User: The target is a bacterial PIN domain-containing protein.

Target sequence: MASLIYLDTHVVVWLYALGKDAVPPLVMERLLATEEIRISPMVRLELQYLYEIGRVSQPPLPVLDTLTTALDLQFCPAPFAAVIREAESQTWTRDPFDRLIVAQAALFGAMLISKDSTIQDHYPHAFWE

Starting minibinder: QTFAEKVKAYAGENSPEYAERLADYLGRYPDLARLASEGKVEEAFARFDEIMEEAEEAGDEEGYDKMLSLKRIYELAR

Backbone model:
Amino acid sequence: MASLIYLDTHVVVWLYALGKDAVPPLVMERLLATEEIRISPMVRLELQYLYEIGRVSQPPLPVLDTLTTALDLQFCPAPFAAVIREAESQTWTRDPFDRLIVAQAALFGAMLISKDSTIQDHYPHAFWE
Amino acid sequence: QTFAEKVKAYAGENSPEYAERLADYLGRYPDLARLASEGKVEEAFARFDEIMEEAEEAGDEEGYDKMLSLKRIYELAR
Repeated sequence: MASLIYLDTHVVVWLYALGKDAVPPLVMERLLATEEIRISPMVRLELQYLYEIGRVSQPPLPVLDTLTTALDLQFCPAPFAAVIREAESQTWTRDPFDRLIVAQAALFGAMLISKDSTIQDHYPHAFWE
Repeated sequence: QTFAEKVKAYAGENSPEYAERLADYLGRYPDLARLASEGKVEEAFARFDEIMEEAEEAGDEEGYDKMLSLKRIYELAR
């Protein structure tokens, strides 16, 4: 059973809007069993970006406050220089959000909850079942 | 685009079965669906909150959760 789980941006938005119905039952089981759930700070930045371009009507803080209360969600503590060094190896993507989000999970060998097919194809601990 | 259509588009991306249940549940509240579709934001939020309060008082956890999901989709997609 994974002890550390990271969430991709779309998972954060879906959990906020849809609760337990946002993810497959096996994903929910893993989220409820894990010792710690984290996000990359890039998830917060991506939420702000989506708000700024009008793709979502909600700024990041209400979303993140809800999930922190519901899931005890934590920001990744890794120093930024270490994240960047890990991101240099994520050459399969040029999307800076995906690249840094995956790198932060990879630094800890953590499961990353993501439906994104490119992430599923290239990060061995990506999970959506 | 009506609010019911937005609900199906938003929730159907990930959970088409739940999206159908949300749309069916919204159908029980045609006044809310109209307010949300017509962009009457303050009235729509008041109606969301009223229905959620009624569900909470009745112990209707499933109804409360569905209406909360609808409210949050409205927040995100309006």

All structures and binding outcomes here are computed predictions, not measurements.

Binder Tyr10 grazes target Val13, Trp14 and Ala17, and binder Ala11 rests on target Leu18. How does p.Tyr10Trp/p.Ala11Phe, in helix 1, change binding?

Reply: It erodes predicted binding, and no reliable pose emerges. The larger rings may crowd the interface, though neither swap can be blamed alone.

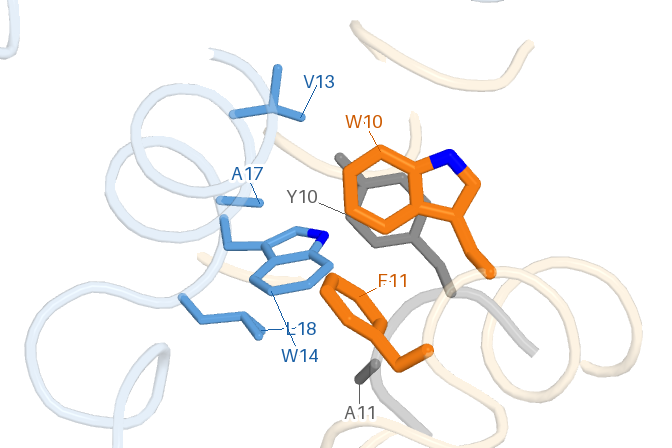
Swaps p.Tyr10Trp/p.Ala11Phe, with old side chains gray, new ones orange, and target Val13, Trp14, Ala17 and Leu18 blue. Only one of the repeated predictions is pictured each time, with dashes for its possible hydrogen bonds; the text counts only contacts that most of the models share.

User: In binder helix 5, Leu76 lies against target Val13 and Tyr16 and shares a backbone hydrogen bond with Ser57. Would p.Leu76Phe bind any differently?

Reply: Yes, more weakly in the prediction. Its placement is uncertain, but a rigid ring may fit poorly where leucine sits.

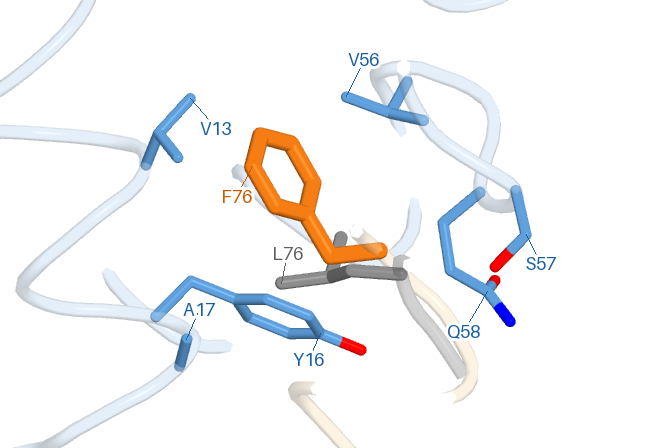
Swap p.Leu76Phe near target Val13, Tyr16 and Ser57.

User: The binder's terminal Arg78 leans on target Ser57. Does p.Arg78Val make the association less stable?

Reply: Yes, predicted stability falls, with no dependable pose. Valine may be too short to replace arginine's contact.

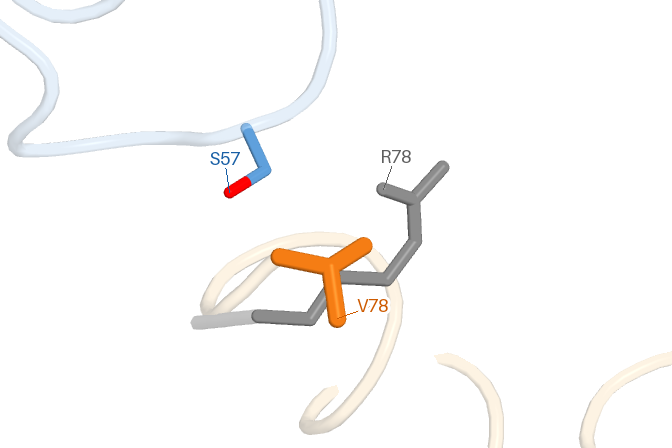
Swap p.Arg78Val beside target Ser57.

User: Binder Glu13, in helix 1, has a backbone hydrogen bond to target Lys115. What does p.Glu13Trp do to binding?

Reply: It weakens computed binding and leaves the pose unresolved. Losing a negative charge near that lysine might contribute.

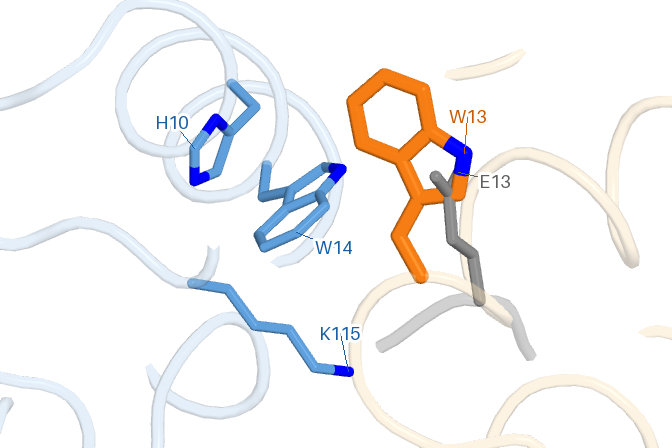
Swap p.Glu13Trp with target His10, Trp14 and Lys115.

User: Would p.Leu76Pro, replacing the leucine whose backbone bonds to target Ser57, alter binding?

Reply: Yes, weaker binding is expected. No trustworthy pose results, but proline lacks a backbone NH and could distort the helix end.

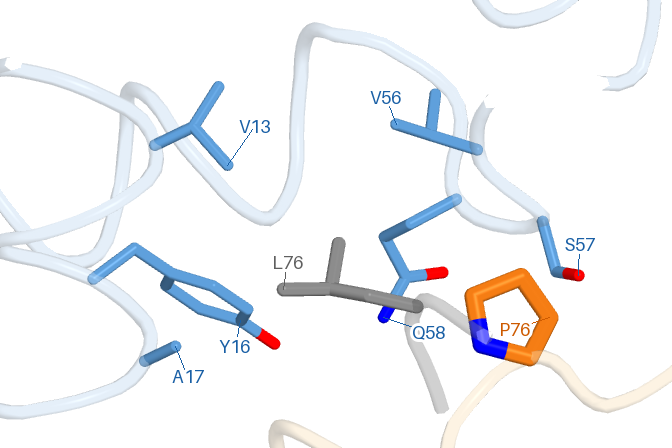
Swap p.Leu76Pro, overlaid on the earlier design's pose, with target Val13, Tyr16 and Ser57.

User: Binder Arg21, in helix 2, just brushes target Asp21. Does p.Arg21Lys destabilize the association?

Reply: No, modelled stability is about the same. Lysine makes no lasting target contact, suggesting a peripheral position. The start remains the best design so far.

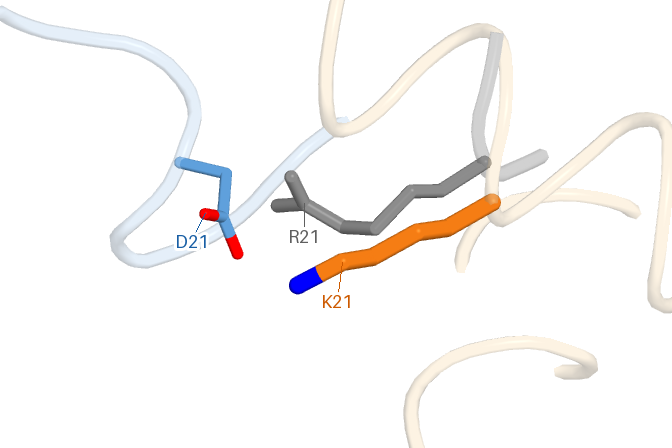
Swap p.Arg21Lys beside target Asp21.

User: Explain briefly how p.Tyr10Phe changes binding, given tyrosine's light contact with target Val13, Trp14 and Ala17.

Reply: It boosts predicted binding and is carried forward. Phe10 settles against all three and target Leu18, probably because shedding the hydroxyl suits this nonpolar patch. Binder Asn14 gains contacts with target Leu18 and Lys115, while binder Ala11 loses its contact.

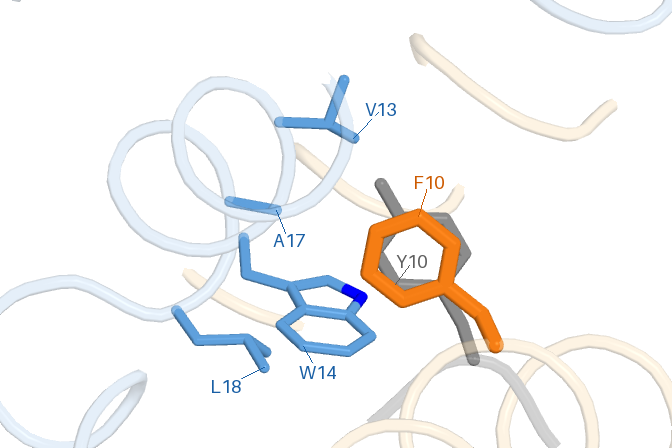
Swap p.Tyr10Phe with target Val13, Trp14, Ala17 and Leu18.

User: Binder Asn14 touches target Trp14, Leu18 and Ala22, with hydrogen bonds to Ala22 and Lys115; binder Ala77 has no regular partner. Would p.Asn14Val/p.Ala77Leu bind differently from the best design so far?

Reply: Yes, far more strongly by prediction, and both swaps are kept. Val14 retains the packing without those hydrogen bonds, Leu77 skims target Arg55 and Ser57, and binder Tyr18 leaves target Leu18. Valine plausibly suits the hydrophobic patch better, but the swaps' contributions cannot be separated.

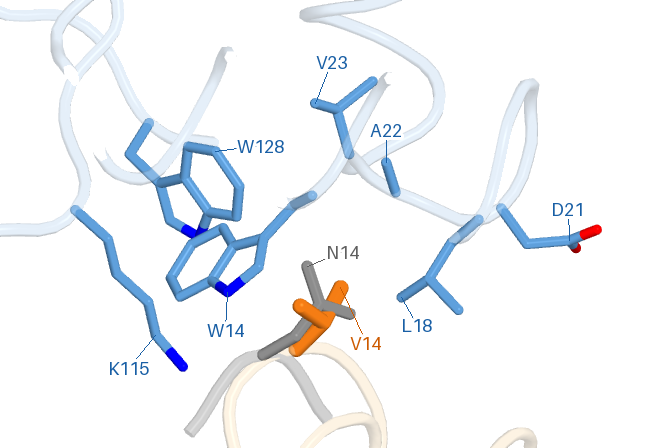
Swap p.Asn14Val with target Trp14, Leu18, Ala22 and Lys115.

User: Binder Arg72 lies along target Tyr16 and Ala17, hydrogen-bonding to Tyr16's backbone, and binder Leu76 meets target Tyr16 and Ser57. Does p.Arg72Tyr/p.Leu76Tyr make the association less stable?

Reply: Yes, much less stable in the prediction, with no credible pose. Losing arginine's hydrogen bond or crowding two rings into helix 5 could be responsible.

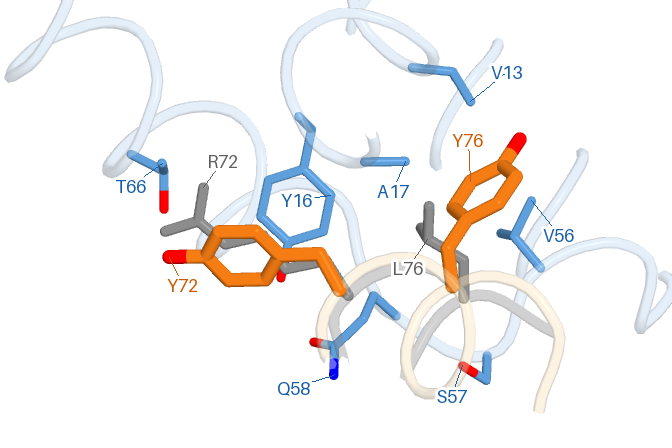
Swaps p.Arg72Tyr/p.Leu76Tyr near target Tyr16, Ala17 and Ser57.

User: How does p.Leu76Ile, at that same contact with target Tyr16 and Ser57, affect binding?

Reply: It erodes modelled binding. Ile76 keeps both contacts and adds target Val56, so contacts don't explain the drop. Branching close to the backbone may suit the helix less well.

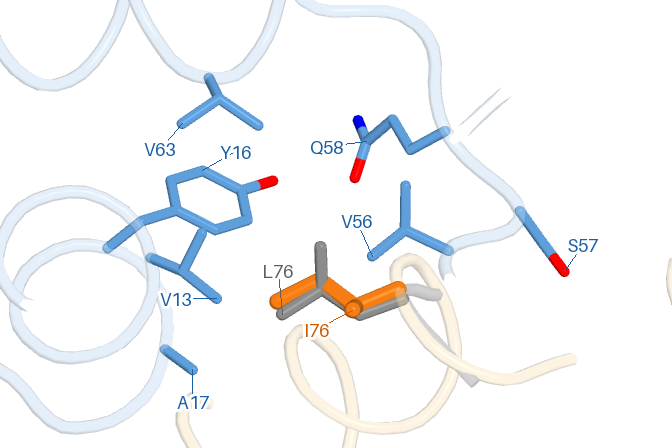
Swap p.Leu76Ile with target Tyr16, Val56 and Ser57.

User: In the best design so far, binder Ala11 again touches target Leu18, and binder Val14 covers target Trp14, Leu18 and Ala22. Would p.Ala11Ser/p.Val14Glu bind any differently?

Reply: Yes, it is predicted to bind far more weakly, and cannot be placed reliably. Both swaps bring polar groups to a hydrophobic surface, where shedding their water is probably costly.

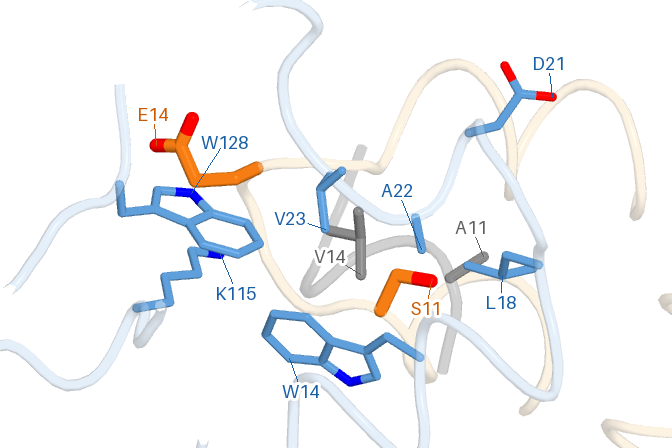
Swaps p.Ala11Ser/p.Val14Glu near target Trp14, Leu18 and Ala22.

User: In binder helix 5, Ser69 hydrogen-bonds to target Ala17's backbone, and Glu75 to target Tyr16 and Gln58. Does p.Ser69Asn/p.Glu75Asp loosen the association?

Reply: Yes, computed stability drops sharply. Asn69 bonds instead to target Asp21 and Leu18's backbone, and Asp75 keeps only target Gln58. Binder Arg72 also stops packing against target Tyr16. A poorer grip on that tyrosine may outweigh contacts gained elsewhere, though either swap could be responsible.

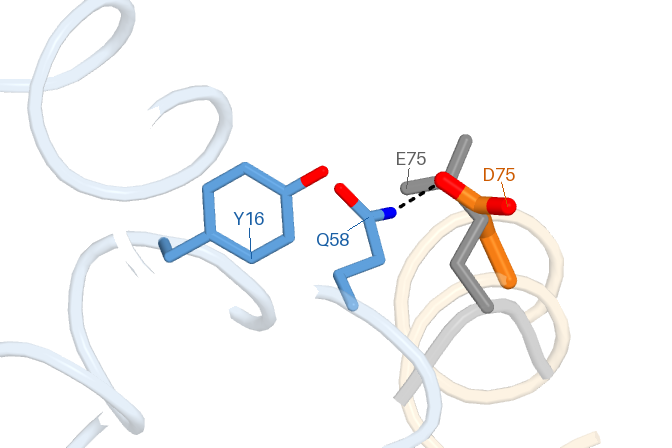
Swap p.Glu75Asp with target Tyr16 and Gln58.

User: Binder Tyr18, in helix 2, rests against target Asp21. Explain how p.Tyr18Leu changes binding.

Reply: It strengthens predicted binding, giving a new best design so far. Binder Leu18 touches both target Leu18 and Asp21, and binder Val14 gains a backbone hydrogen bond to target Lys115. The smaller hydrophobic side chain seems to fit the edge of the nonpolar patch.

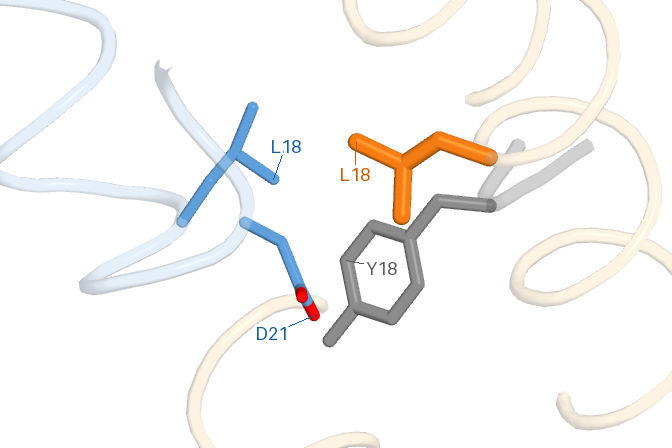
Swap p.Tyr18Leu with target Leu18 and Asp21.

User: Binder Glu13 now contacts target Trp14 as well as Lys115. Would p.Glu13Tyr bind differently?

Reply: Yes, more weakly as modelled. Tyr13 keeps the backbone bond to target Lys115 but leaves Trp14, and binder Val14 loses its hydrogen bond. As with tryptophan, a ring seems a poor substitute for the flexible, charged glutamate.

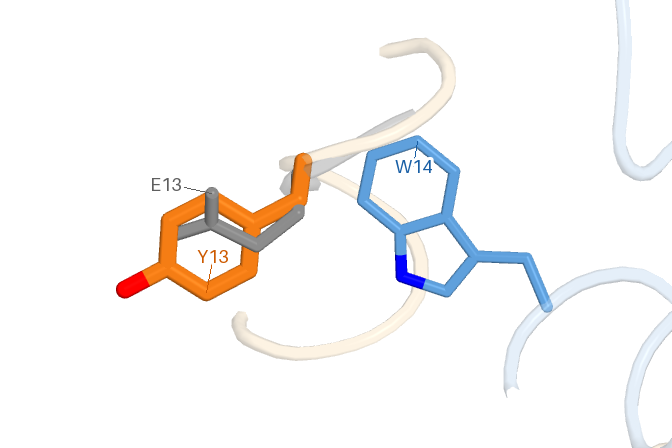
Swap p.Glu13Tyr beside target Trp14.

User: Binder Gly12 has no lasting target contact, while binder Leu18 spans target Leu18 and Asp21. Does p.Gly12Ser/p.Leu18Lys make the association less stable?

Reply: Yes, predicted stability declines. Ser12 finds no partner, and Lys18 bonds to target Asp21's backbone but gives up target Leu18. Binder Val14's hydrogen bond also goes. Lost hydrophobic packing may be the cause, although replacing glycine could matter too.

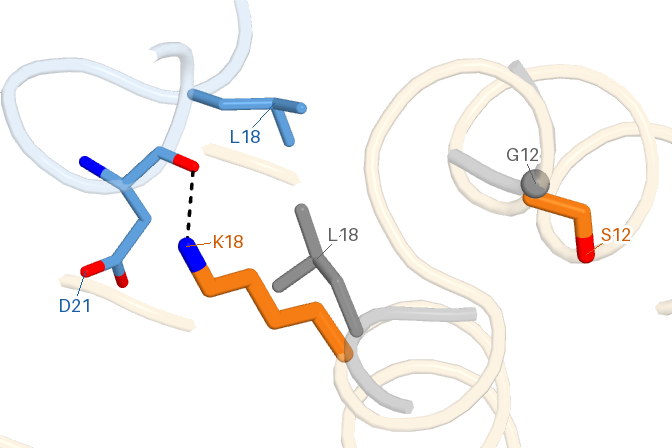
Swaps p.Gly12Ser/p.Leu18Lys with target Leu18 and Asp21.

User: What does p.Leu18Arg alone do to binding, at that same contact with target Leu18 and Asp21?

Reply: It reduces expected binding. Arg18 forms a salt bridge with target Asp21 but loses target Leu18, and binder Glu13, Val14 and Glu75 also shed contacts. The charge pair apparently cannot repay the lost packing.

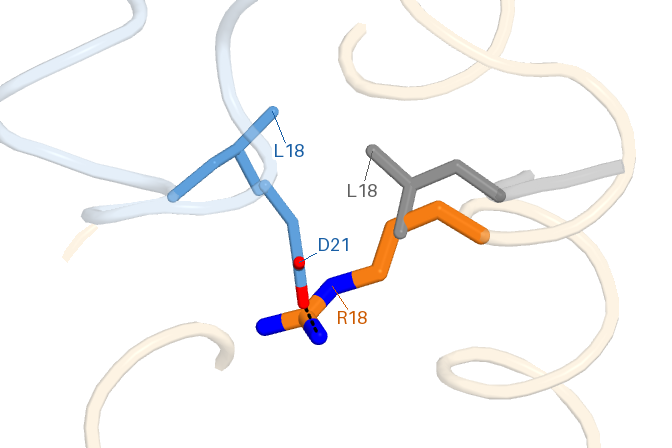
Swap p.Leu18Arg with target Leu18 and Asp21.

User: Would p.Arg21Tyr, replacing the arginine that grazes target Asp21, change how strongly the design binds?

Reply: No, predicted binding is essentially unchanged, and the swap isn't kept. Tyr21 has no steady partner, while binder Lys66 forms a salt bridge with target Asp21. Position 21 again looks peripheral.

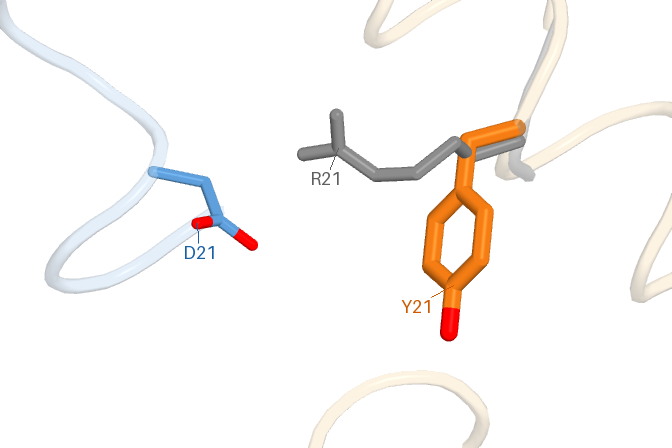
Swap p.Arg21Tyr beside target Asp21.

User: Binder Ile73, in helix 5, lightly touches target Ala17 and Leu18. Does p.Ile73Leu destabilize the association?

Reply: Yes, greatly, according to the prediction. Leu73 sits more firmly against both, and binder Leu76 reaches target Val56, but binder Glu13 and Arg72 lose target Trp14 and Ala17, respectively. The altered shape may shift the helices; contacts alone hardly explain so large a loss.

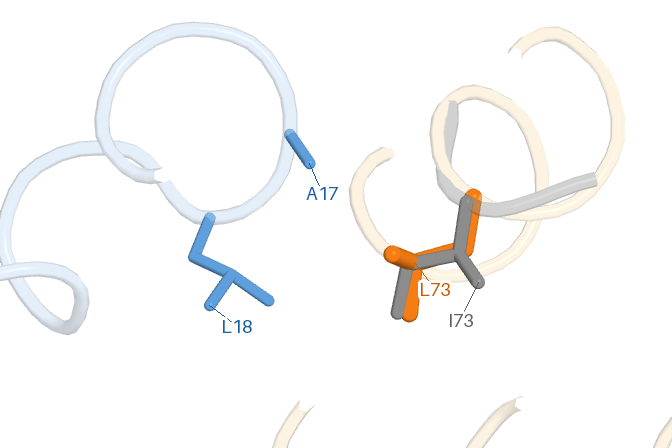
Swap p.Ile73Leu with target Ala17 and Leu18.

User: Binder Leu77 skims target loop residues Arg55 and Ser57. How does p.Leu77Tyr change binding?

Reply: It leaves computed binding about as is, so leucine stays. Tyr77 lies against target Arg55 and Val56, while binder Glu75 loses its packing against target Gln58, perhaps an even trade.

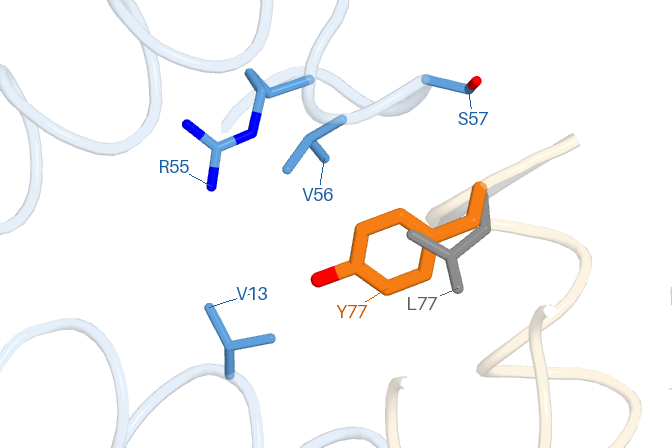
Swap p.Leu77Tyr near target Arg55, Val56 and Ser57.

User: Which design is best overall, and what does this target want from a binder?

Reply: The best carries p.Tyr10Phe/p.Asn14Val/p.Tyr18Leu/p.Ala77Leu and is predicted to bind far more strongly than the start.

Its sequence: QTFAEKVKAFAGEVSPELAERLADYLGRYPDLARLASEGKVEEAFARFDEIMEEAEEAGDEEGYDKMLSLKRIYELLR

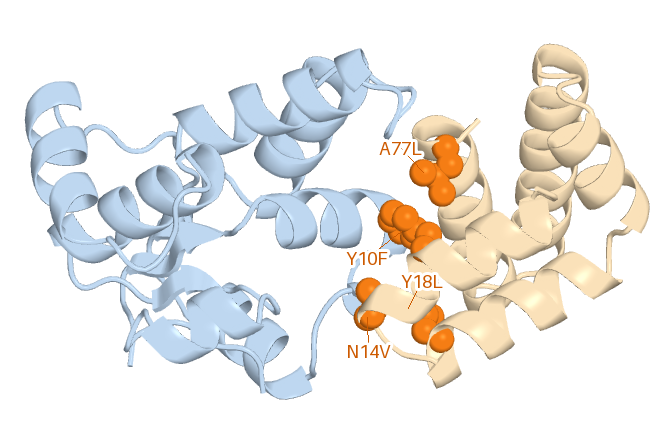
The whole final complex, with the target pale blue, the binder pale orange, and side chains that differ from the start as orange spheres.

The predictions favor hydrophobic side chains of moderate size over target Val13, Trp14, Ala17, Leu18 and Ala22, supplied by binder Phe10, Val14 and Leu18. Beside them, binder position 13 favors glutamate over an aromatic ring.

In binder helix 5, they favor keeping the hydrogen bonds of Ser69, Arg72 and Glu75 around target Tyr16 and Ala17, with isoleucine at 73 and leucine at 76. Binder Leu76 and Arg78 hold target Ser57 through backbone hydrogen bonds, while binder positions 21 and 77 appear tolerant.

The predictions argue against extra bulk at binder positions 10 and 11 together, polar replacements at 11 and 14 together, positive charge at 18, and valine at 78. At 73 and 76, they disfavor even exchanging leucine and isoleucine.